# Editing a nanobody against an anti-sigma factor antagonist

Target, an anti-sigma factor antagonist from Actinomycetota: MDGPSVNFELADHEVDEVTHVIELAGEVDLYTAPEFKERLVGLIEGGKRRLVVDLTRTTFIDSTTLGVLVGGVKRLRPLGGALALVCRDPNITKIFEITGLDRVFPIYATRTEALAGVSSAAT

Starting nanobody, numbered sequentially along its chain: QLQLVESGGGLVQAGGSMRLSCAASGSISNYIVGWHRQAPGKQRELVAAILLGVGAADDSVKGRFTISRDNTKNTVYLQMNSLKVEDTAVYYCARLGLGINGYDYWGQGTQVTVSS

Co-folded model of the target and the binder:
């Protein structure tokens, strides 16, 4: 990787022993998705089972980043876990609806709703 | 700079078929690519998208329209079958991003006219 995008930011925080929020900002693409993947996989391997990925501050995301998210769901499902997204953009929700990705990871307008959703789905 | 050029539109009888092509000047394999249409006096609407190697069509055209991609030619296709008069529109190919300003590359469009 030649270097991360200047606009890319990644932050995360623990909600409880099995629940974690990952916040992404700026452009998440081929150059920055490896850092996101490493953090996501590390959290799952470390015992997190209920993950919220908040896209509210992203300005761009590509298929590489979507692949990281799908890979996270695939890792979580056999462990009884769940992953949800925070995103309000109706163009994105329509794309997910058409492609069926809304059945892979639910999308919520707020972090509070997403946290409630992963708690229910992870049972 | 990515450029998208649509082709393949024209006049077709209802019940007929038509294939639209969207040729890109660069790689589109990692992006969400979609076909949109805009009929006179209506808002532009997404009719099909391809991402993660999977194509899907909106319910309004499901079973009639199929999106596909040839990455070696940097080209996305829209196969339209069983065409109806209400499918008459300008069809646009687009590379779509996610986020607040998520659409950033659009073609100029190709007219499809379905006559009864």
């Amino acid at each position: 990787m030649d270097g991360p995008s200047v606009n890319f930011e990644l932050a995360d925080h623990e909600v409880d022993e099995v629940t974690h929020v990952i916040e992404l900002a700026g452009e998440v693409d081929l150059y920055t998705a490896p850092e996101f993947k490493e953090r996501l996989v590390g959290l799952i391997e470390g015992g997190k089972r209920r993950l919220v990925v908040d896209l509210t501050r992203t300005t761009f995301i590509d298929s590489t980043t979507l692949g990281v998210l799908v890979g996270g769901v695939k890792r979580l499902r056999p462990l009884g876990g769940a992953l949800a997204l925070v995103c309000r953009d109706p163009n994105i929700t329509k794309i997910f609806e058409i492609t069926g990705l809304d059945r892979v990871f639910p999308i919520y307008a707020t972090r509070t709703e997403a946290l409630a959703g992963v708690s229910s789905a992870a049972t | 700079q990515l450029q998208l050029v649509e082709s393949g539109g024209g006049l077709v009888q209802a019940g007929g078929s038509m294939r639209l092509s969207c040729a890109a000047s660069g790689s589109i394999s990692n992006y969400i690519v979609g076909w949109h249409r805009q009929a006179p006096g209506k808002q532009r609407e997404l009719v099909a998208a391809i991402l993660l190697g999977v194509g899907a069509a909106d319910d309004s055209v499901k079973g009639r329209f199929t999106i596909s991609r040839d990455n070696t030619k940097n080209t996305v296709y829209l196969q339209m079958n069983s065409l109806k008069v209400e499918d008459t529109a300008v069809y646009y190919c687009a590379r779509l991003g996610l986020g607040i300003n998520g659409y950033d590359y659009w073609g100029q469009g190709t007219q499809v006219t379905v006559s009864s």

Nothing here was measured in a lab: all structures and outcomes are computed predictions.

## Variant 1: Y31F and L98R

Combining Y31F in CDR1 with L98R in CDR3 gave a far poorer predicted binder than the starting design, which remained the incumbent. Originally, binder Tyr31 lay against target Phe60, and binder Leu98 against target Ile61 and Ile92. The variant could not be placed reliably, so its contacts were unknown. Arginine's charge may have suited the two isoleucines badly, but the loss of the tyrosine hydroxyl was not tested separately.

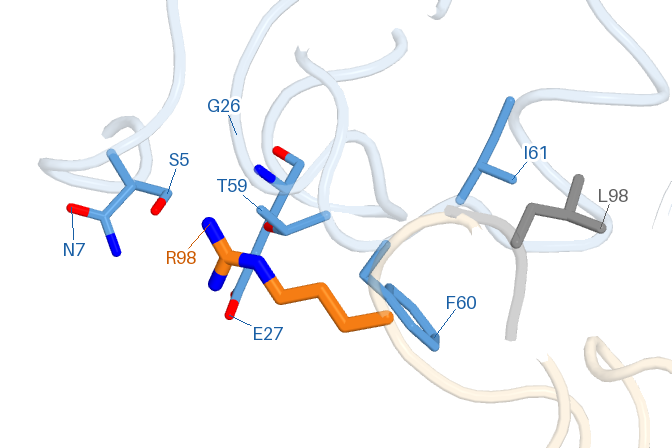
L98R overlaid on the earlier pose, with the old side chain gray, the new one orange and target residues, including Phe60 and Ile61, blue. Here and below, any dashes link polar atoms that lie close in one sampled model; the text goes by what most predictions agree on, which may be fewer bonds.

## Variant 2: Y31R, I32T and L98G

With Y31R, I32T and L98G, the nanobody was a much poorer predicted binder. All three replaced residues had made nonpolar contacts, Ile32 with the target's helical Leu66 and Ile95. No dependable pose emerged. Exchanging these side chains for a charge, a hydroxyl and bare backbone probably removed too much hydrophobic surface.

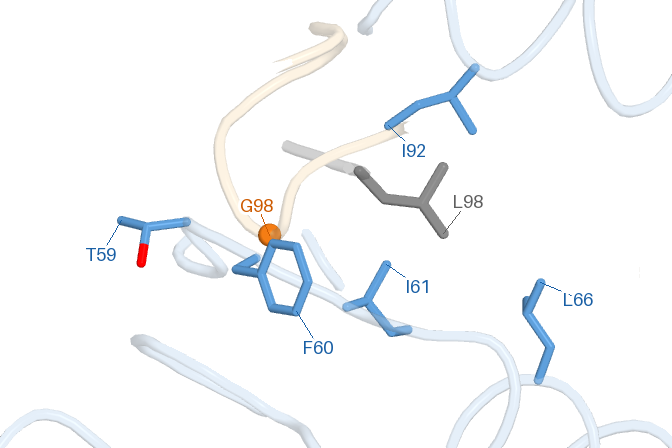
L98G overlaid on the earlier pose, near target Phe60, Ile61 and Ile92.

## Variant 3: A57T and D58N

The CDR2 edits A57T and D58N made a poorer predicted binder. In the incumbent, Asp58 formed a salt bridge with target Lys94 and rested on target Ile98, which binder Ala57 only grazed. Asparagine has aspartate's shape without its charge, so a lost salt bridge was a plausible cause, although the second edit and an uncertain pose left this unproven.

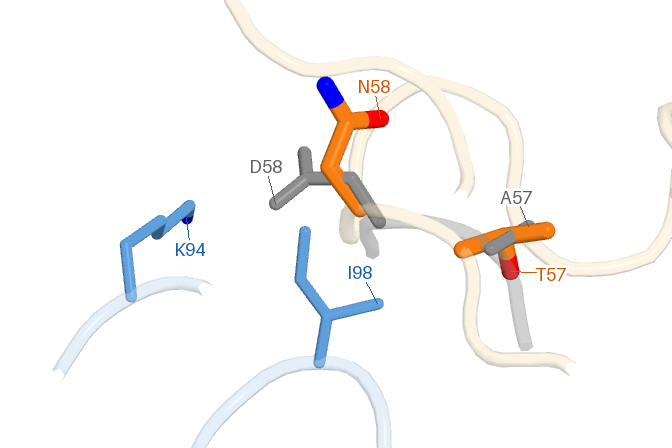
D58N and A57T superimposed on the earlier pose, beside target Lys94 and Ile98.

## Variant 4: N30P and A56Q

A far poorer predicted binder came from N30P and A56Q. Binder Asn30 had hydrogen-bonded through its backbone to target Ser63, while binder Ala56 sat against target Ile98 and Thr99. The new arrangement was unresolved. Proline, which restricts the backbone and lacks an amide hydrogen, may have disrupted the bonding, and glutamine may have been too long for alanine's place.

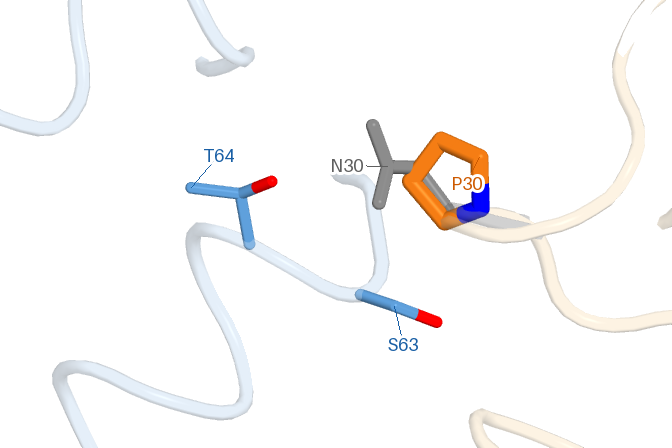
N30P laid onto the earlier pose, next to target Ser63 and Thr64.

## Variant 5: L51H, A57I and L98I

The variant carrying L51H, A57I and L98I was a much poorer predicted binder. The incumbent's Leu51 nestled against target Leu66, Thr99 and Leu101, a largely nonpolar patch where histidine's polar ring was probably unwelcome. Without a trustworthy pose, that effect could not be separated from those of the two new isoleucines.

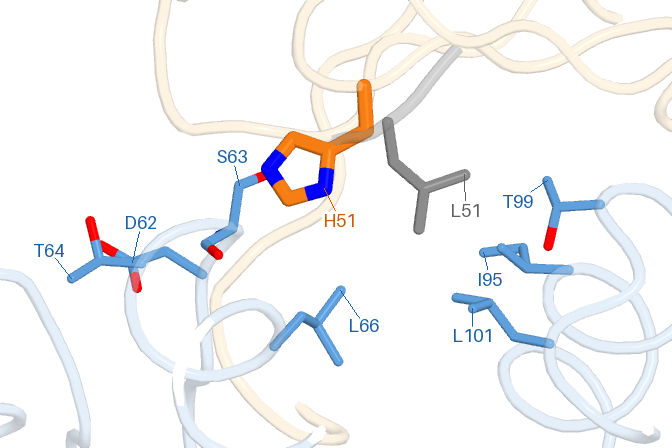
L51H overlaid on the earlier pose, among target residues including Leu66, Thr99 and Leu101.

## Variant 6: L52T, L98S and Y103R

Together, L52T, L98S and Y103R produced a far poorer predicted binder. Binder Leu52 had touched target Ser63, Leu66 and Leu101, whereas binder Tyr103 had no consistent partner. The variant found no convincing placement. Small polar side chains may have compensated badly for the two leucines, though the added charge could also have contributed.

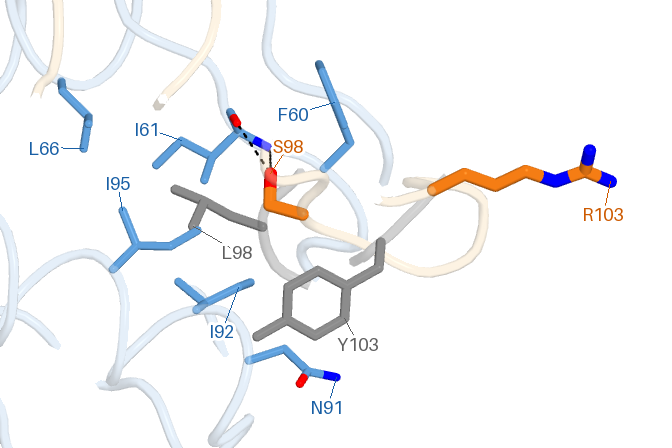
L98S and Y103R with target Phe60, Ile61, Asn91 and Ile92.

## Variant 7: D58E, L98S and G99Q

Introducing D58E, L98S and G99Q left the nanobody a much poorer predicted binder. Its contacts could not be assigned; previously, binder Gly99 had just brushed target Thr58 and Asp89. Glutamate moved the negative charge outward, serine removed nonpolar surface, and glutamine replaced a flexible glycine. Any of these could have unsettled the interface.

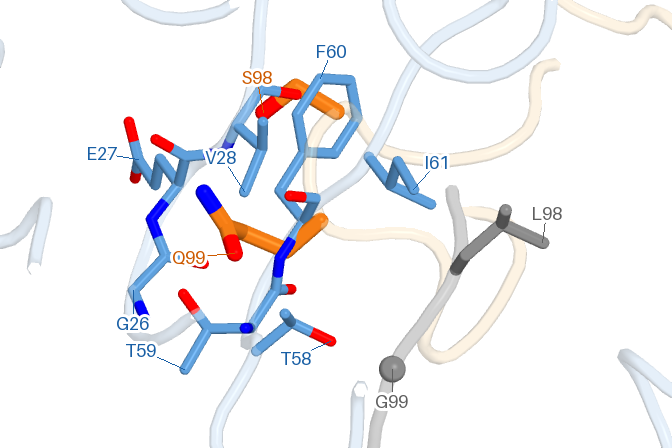
L98S and G99Q superimposed on the earlier pose, near target Thr58, Thr59, Phe60 and Ile61.

## Variant 8: L52F and D58W

The pair L52F and D58W yielded a far poorer predicted binder. Tryptophan could not reproduce aspartate's salt bridge with target Lys94, and phenylalanine may have crowded target Ser63 and Leu66. Both readings rested on the incumbent's contacts, because the variant's position was uncertain.

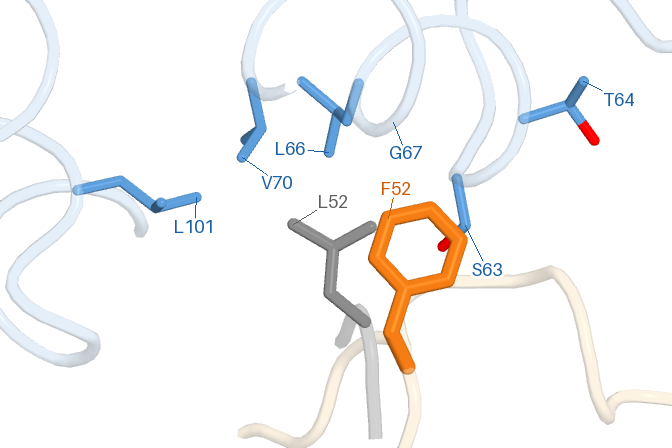
L52F laid onto the earlier pose, beside target Ser63, Leu66, Gly67 and Leu101.

## Variant 9: L98W and D104Y

With L98W and D104Y, the nanobody was about as good a predicted binder as the incumbent, which was retained. Binder Trp98 kept leucine's partners, spread onto target Leu55, Phe60, Cys87 and Phe96, and hydrogen-bonded to target Thr58 and, backbone to backbone, Thr59. Binder Asp104 had skimmed target Phe60; its replacement hydrogen-bonded to target Asn91. The binder's Gly99 backbone also bonded to target Asp89. These richer contacts did not explain the unchanged outcome.

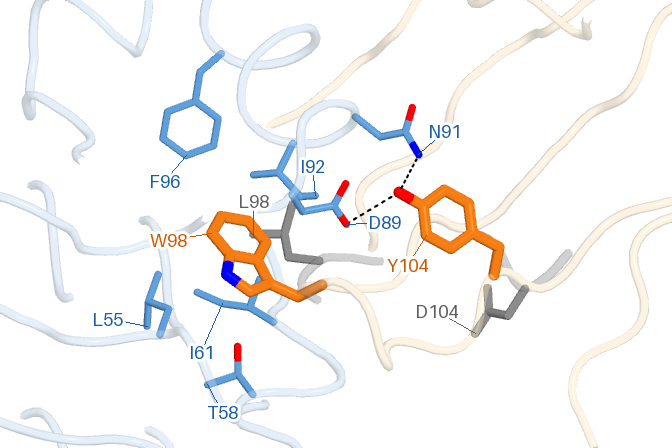
L98W and D104Y with target Leu55, Thr58, Ile61, Asn91 and Phe96.

## Variant 10: V54I

On its own, V54I made neither a better nor a poorer predicted binder and was not kept. Neither valine nor isoleucine at this CDR2 position made lasting contact with the target, so the extra carbon presumably had little to act on.

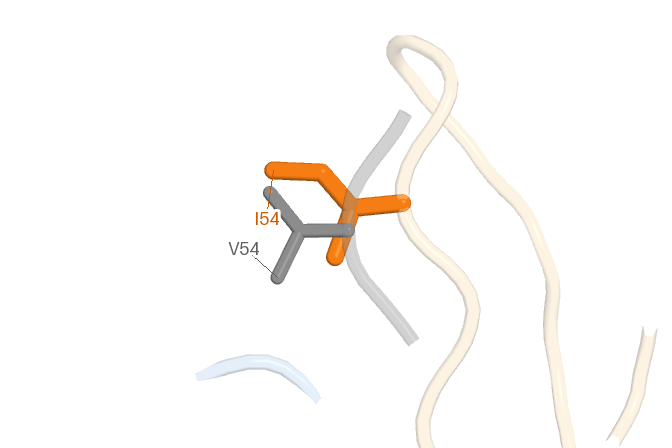
V54I, with no target residue close enough to be drawn.

## Variant 11: L51S and L98W

Pairing L51S with L98W resulted in a far poorer predicted binder. No reliable complex was obtained. Since tryptophan had been tolerated in variant 9, albeit with a different companion edit, suspicion fell on serine, which was probably too small and polar to replace leucine against target Leu66 and Leu101.

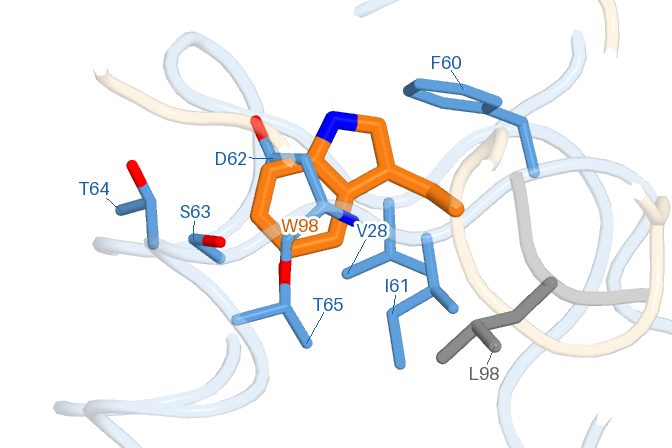
L98W overlaid on the earlier pose, near target Phe60, Ile61 and Asp62.

## Variant 12: N30R and L51Y

The edits N30R and L51Y gave a much poorer predicted binder. Both put larger side chains where the incumbent met target Ser63 and Leu66. Crowding against that helix was a reasonable inference, but the pose was too uncertain to show it.

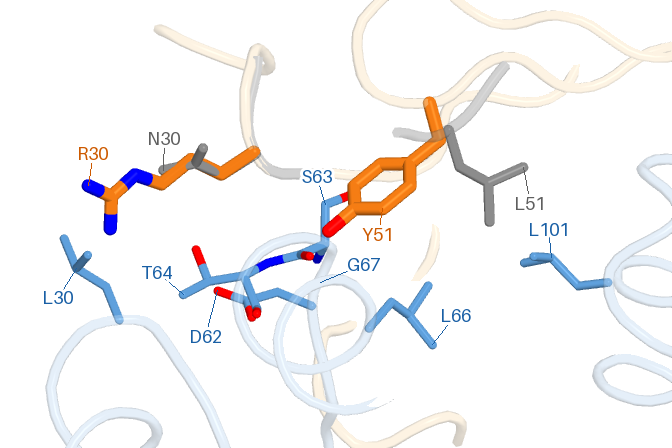
L51Y and N30R superimposed on the earlier pose, with target Asp62, Ser63, Leu66 and Leu101.

## Variant 13: A56G, L98P and I100N

Combining A56G, L98P and I100N made a better predicted binder, and this variant became the incumbent. Binder Gly56 only grazed target Ile98 and Thr99, where alanine had packed. Binder Pro98 lay on target Phe60 instead of Ile61 and Ile92, and binder Asn100 lightly met target Asp89, whereas isoleucine had lacked a steady partner.

Elsewhere, binder Leu96 moved from target Ile95 to Asn91, and binder Ile32 and Leu52 lost target Leu66 and Leu101, respectively. The thinner packing did not explain the gain. Proline may have held CDR3 in a useful shape, but no edit was isolated.

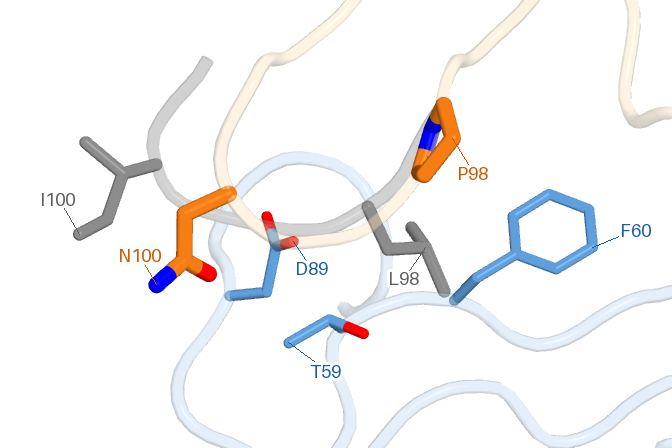
L98P and I100N near target Thr59, Phe60 and Asp89, with the old binder laid onto the new pose.

## Variant 14: N30T and L51I

A far better predicted binder followed from N30T and L51I, and both were carried forward. Binder Thr30 preserved the backbone-to-backbone hydrogen bond with target Ser63. Binder Ile51 lay against target Ser63 and Leu66, where leucine had met Leu66 and Leu101.

In CDR3, Leu96 regained target Ile95, while binder Asn100 and Asn101 hydrogen-bonded to the backbone of target Thr59 and Thr58, respectively. Threonine and isoleucine both branch close to the backbone, and one or both may have seated the whole nanobody more snugly.

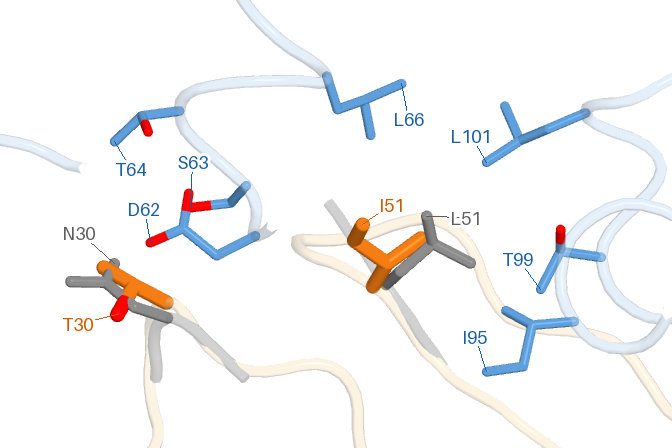
L51I and N30T with target Ser63, Thr64, Leu66 and Leu101.

## Variant 15: V54I and G97F

Adding V54I and G97F produced a better predicted binder, which took over as incumbent. Binder Phe97 covered target Thr59 and Phe60, which glycine had scarcely reached. Binder Ile54 only brushed target Thr99 and Leu101, although valine had by then packed against the latter.

Binder Thr30, Ile32 and Ile51 gained target Thr64, Asp62 and Ile95, respectively. Meanwhile, binder Asp58 left target Ile98, binder Pro98 left target Phe60, and binder Asn100 lost its backbone bond. The new aromatic packing seemed the likelier source of the gain, though V54I had proved neutral alone only in an earlier design.

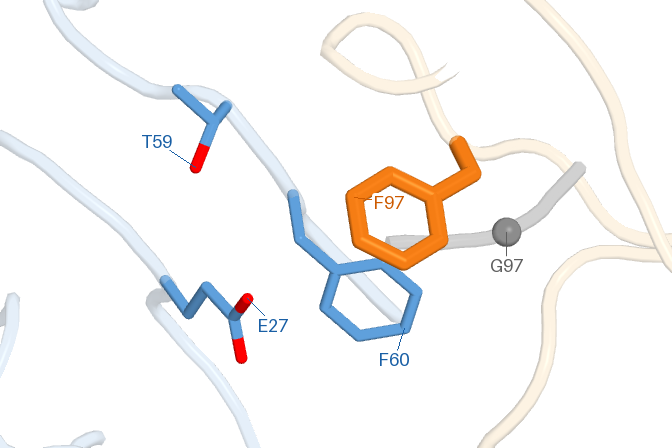
G97F beside target Glu27, Thr59 and Phe60.

## Variant 16: L52G

The single edit L52G made a better predicted binder and was kept. Leucine had pressed against target Ser63, Leu66 and Gly67. Glycine hardly touched Ser63, but the neighbouring binder Ile51 now packed against that residue. Removing the side chain may have let CDR2 settle against the helix, through either reduced bulk or greater backbone freedom.

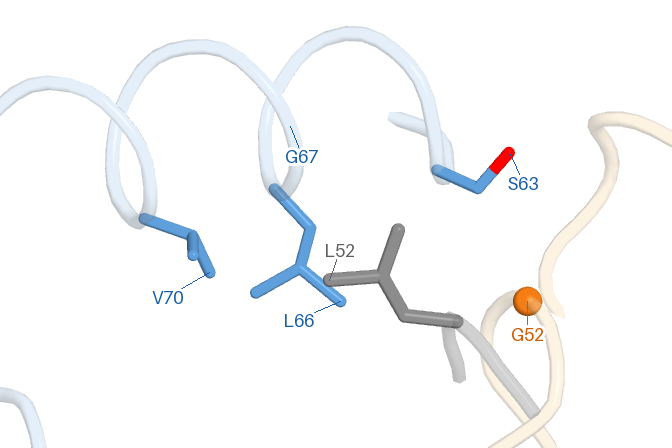
L52G with target Ser63, Leu66, Gly67 and Val70.

## Variant 17: T30N and L96R

With T30N and L96R, the nanobody was a far poorer predicted binder, so the incumbent stood. Binder Asn30 touched target Asp62 and hydrogen-bonded to Ser63, but lacked threonine's backbone pairing and its contact with target Thr64. Binder Leu96 had lain against target Ile61, Asn91 and Ile95; arginine met Ile92 and Ile95 and formed a salt bridge with target Asp89.

Binder Ile54 and Pro98 gained packing, while binder Ile32 and Ile51 lost contacts along target Ile61 to Ser63. The new salt bridge apparently could not offset a looser fit along that stretch.

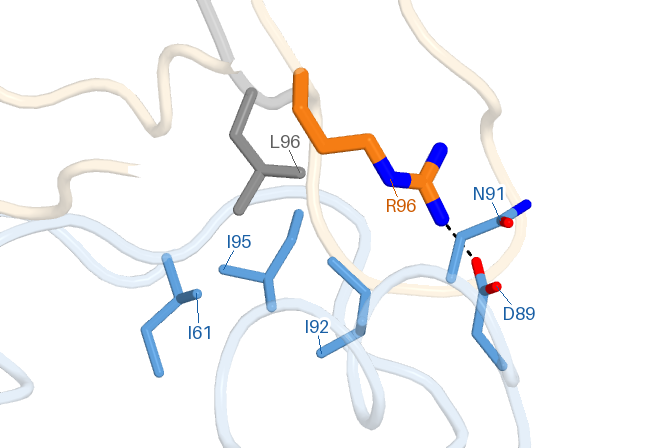
L96R among target Ile61, Asp89, Asn91, Ile92 and Ile95.

## Variant 18: G52Y, P98Y and Y103S

The combination of G52Y, P98Y and Y103S was a much poorer predicted binder and was discarded. Binder Tyr52 leaned on target Ser63 and bonded to its backbone, where glycine had made little contact. Binder Pro98 had packed against target Thr59 and Ile92; tyrosine met Asp89 and Ile92 and paired with the Thr59 backbone, a bond that binder Gly99 lost.

Binder Ser103 gave up tyrosine's contact with target Asn91, from which binder Leu96 also parted. That loss, a less constrained CDR3 or renewed bulk in CDR2 could each have mattered.

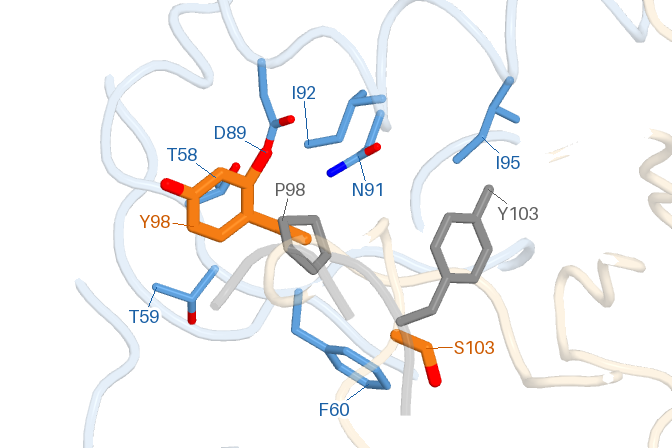
P98Y and Y103S with target Thr59, Asp89, Asn91 and Ile92.

## The resulting design

Variant 16 was the best overall and a far better predicted binder than the starting nanobody. It carried N30T, L51I, L52G, V54I, A56G, G97F, L98P and I100N.

Final sequence: QLQLVESGGGLVQAGGSMRLSCAASGSISTYIVGWHRQAPGKQRELVAAIIGGIGGADDSVKGRFTISRDNTKNTVYLQMNSLKVEDTAVYYCARLFPGNNGYDYWGQGTQVTVSS

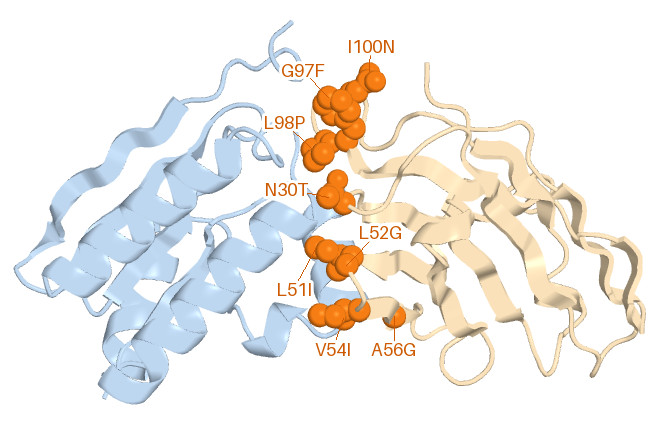
The whole final complex, with the target pale blue, the binder pale orange and side chains that differ from the start as orange spheres.

## What this target wants from a binder

The predictions favored compact nonpolar side chains against the target's helices. Binder Ile32, Leu46, Ala49, Ile51 and Leu96 together covered target Leu66, Ile95 and Ile98. Aromatic residues suited the adjoining loop, with binder Tyr31 and Phe97 on target Phe60. In CDR3, the favored design also placed Pro98 against target Thr59 and Ile92, and binder Tyr103 against target Asn91.

The favored polar anchors were backbone hydrogen bonds from binder Thr30 to target Ser63 and from binder Gly99 to target Thr59, plus the salt bridge between binder Asp58 and target Lys94. Glycine was preferred to leucine at binder position 52, the only gain traced to a single edit.

The predictions disfavored variants with polar or aromatic residues at binder position 51, aromatics at 52, proline or arginine at 30, arginine at 96 or 98, or any tested replacement of Asp58, although all these warnings came from combined edits. Extra contacts alone did not ensure stronger predicted binding, which appeared to depend more on a close fit along target Thr59 to Leu66.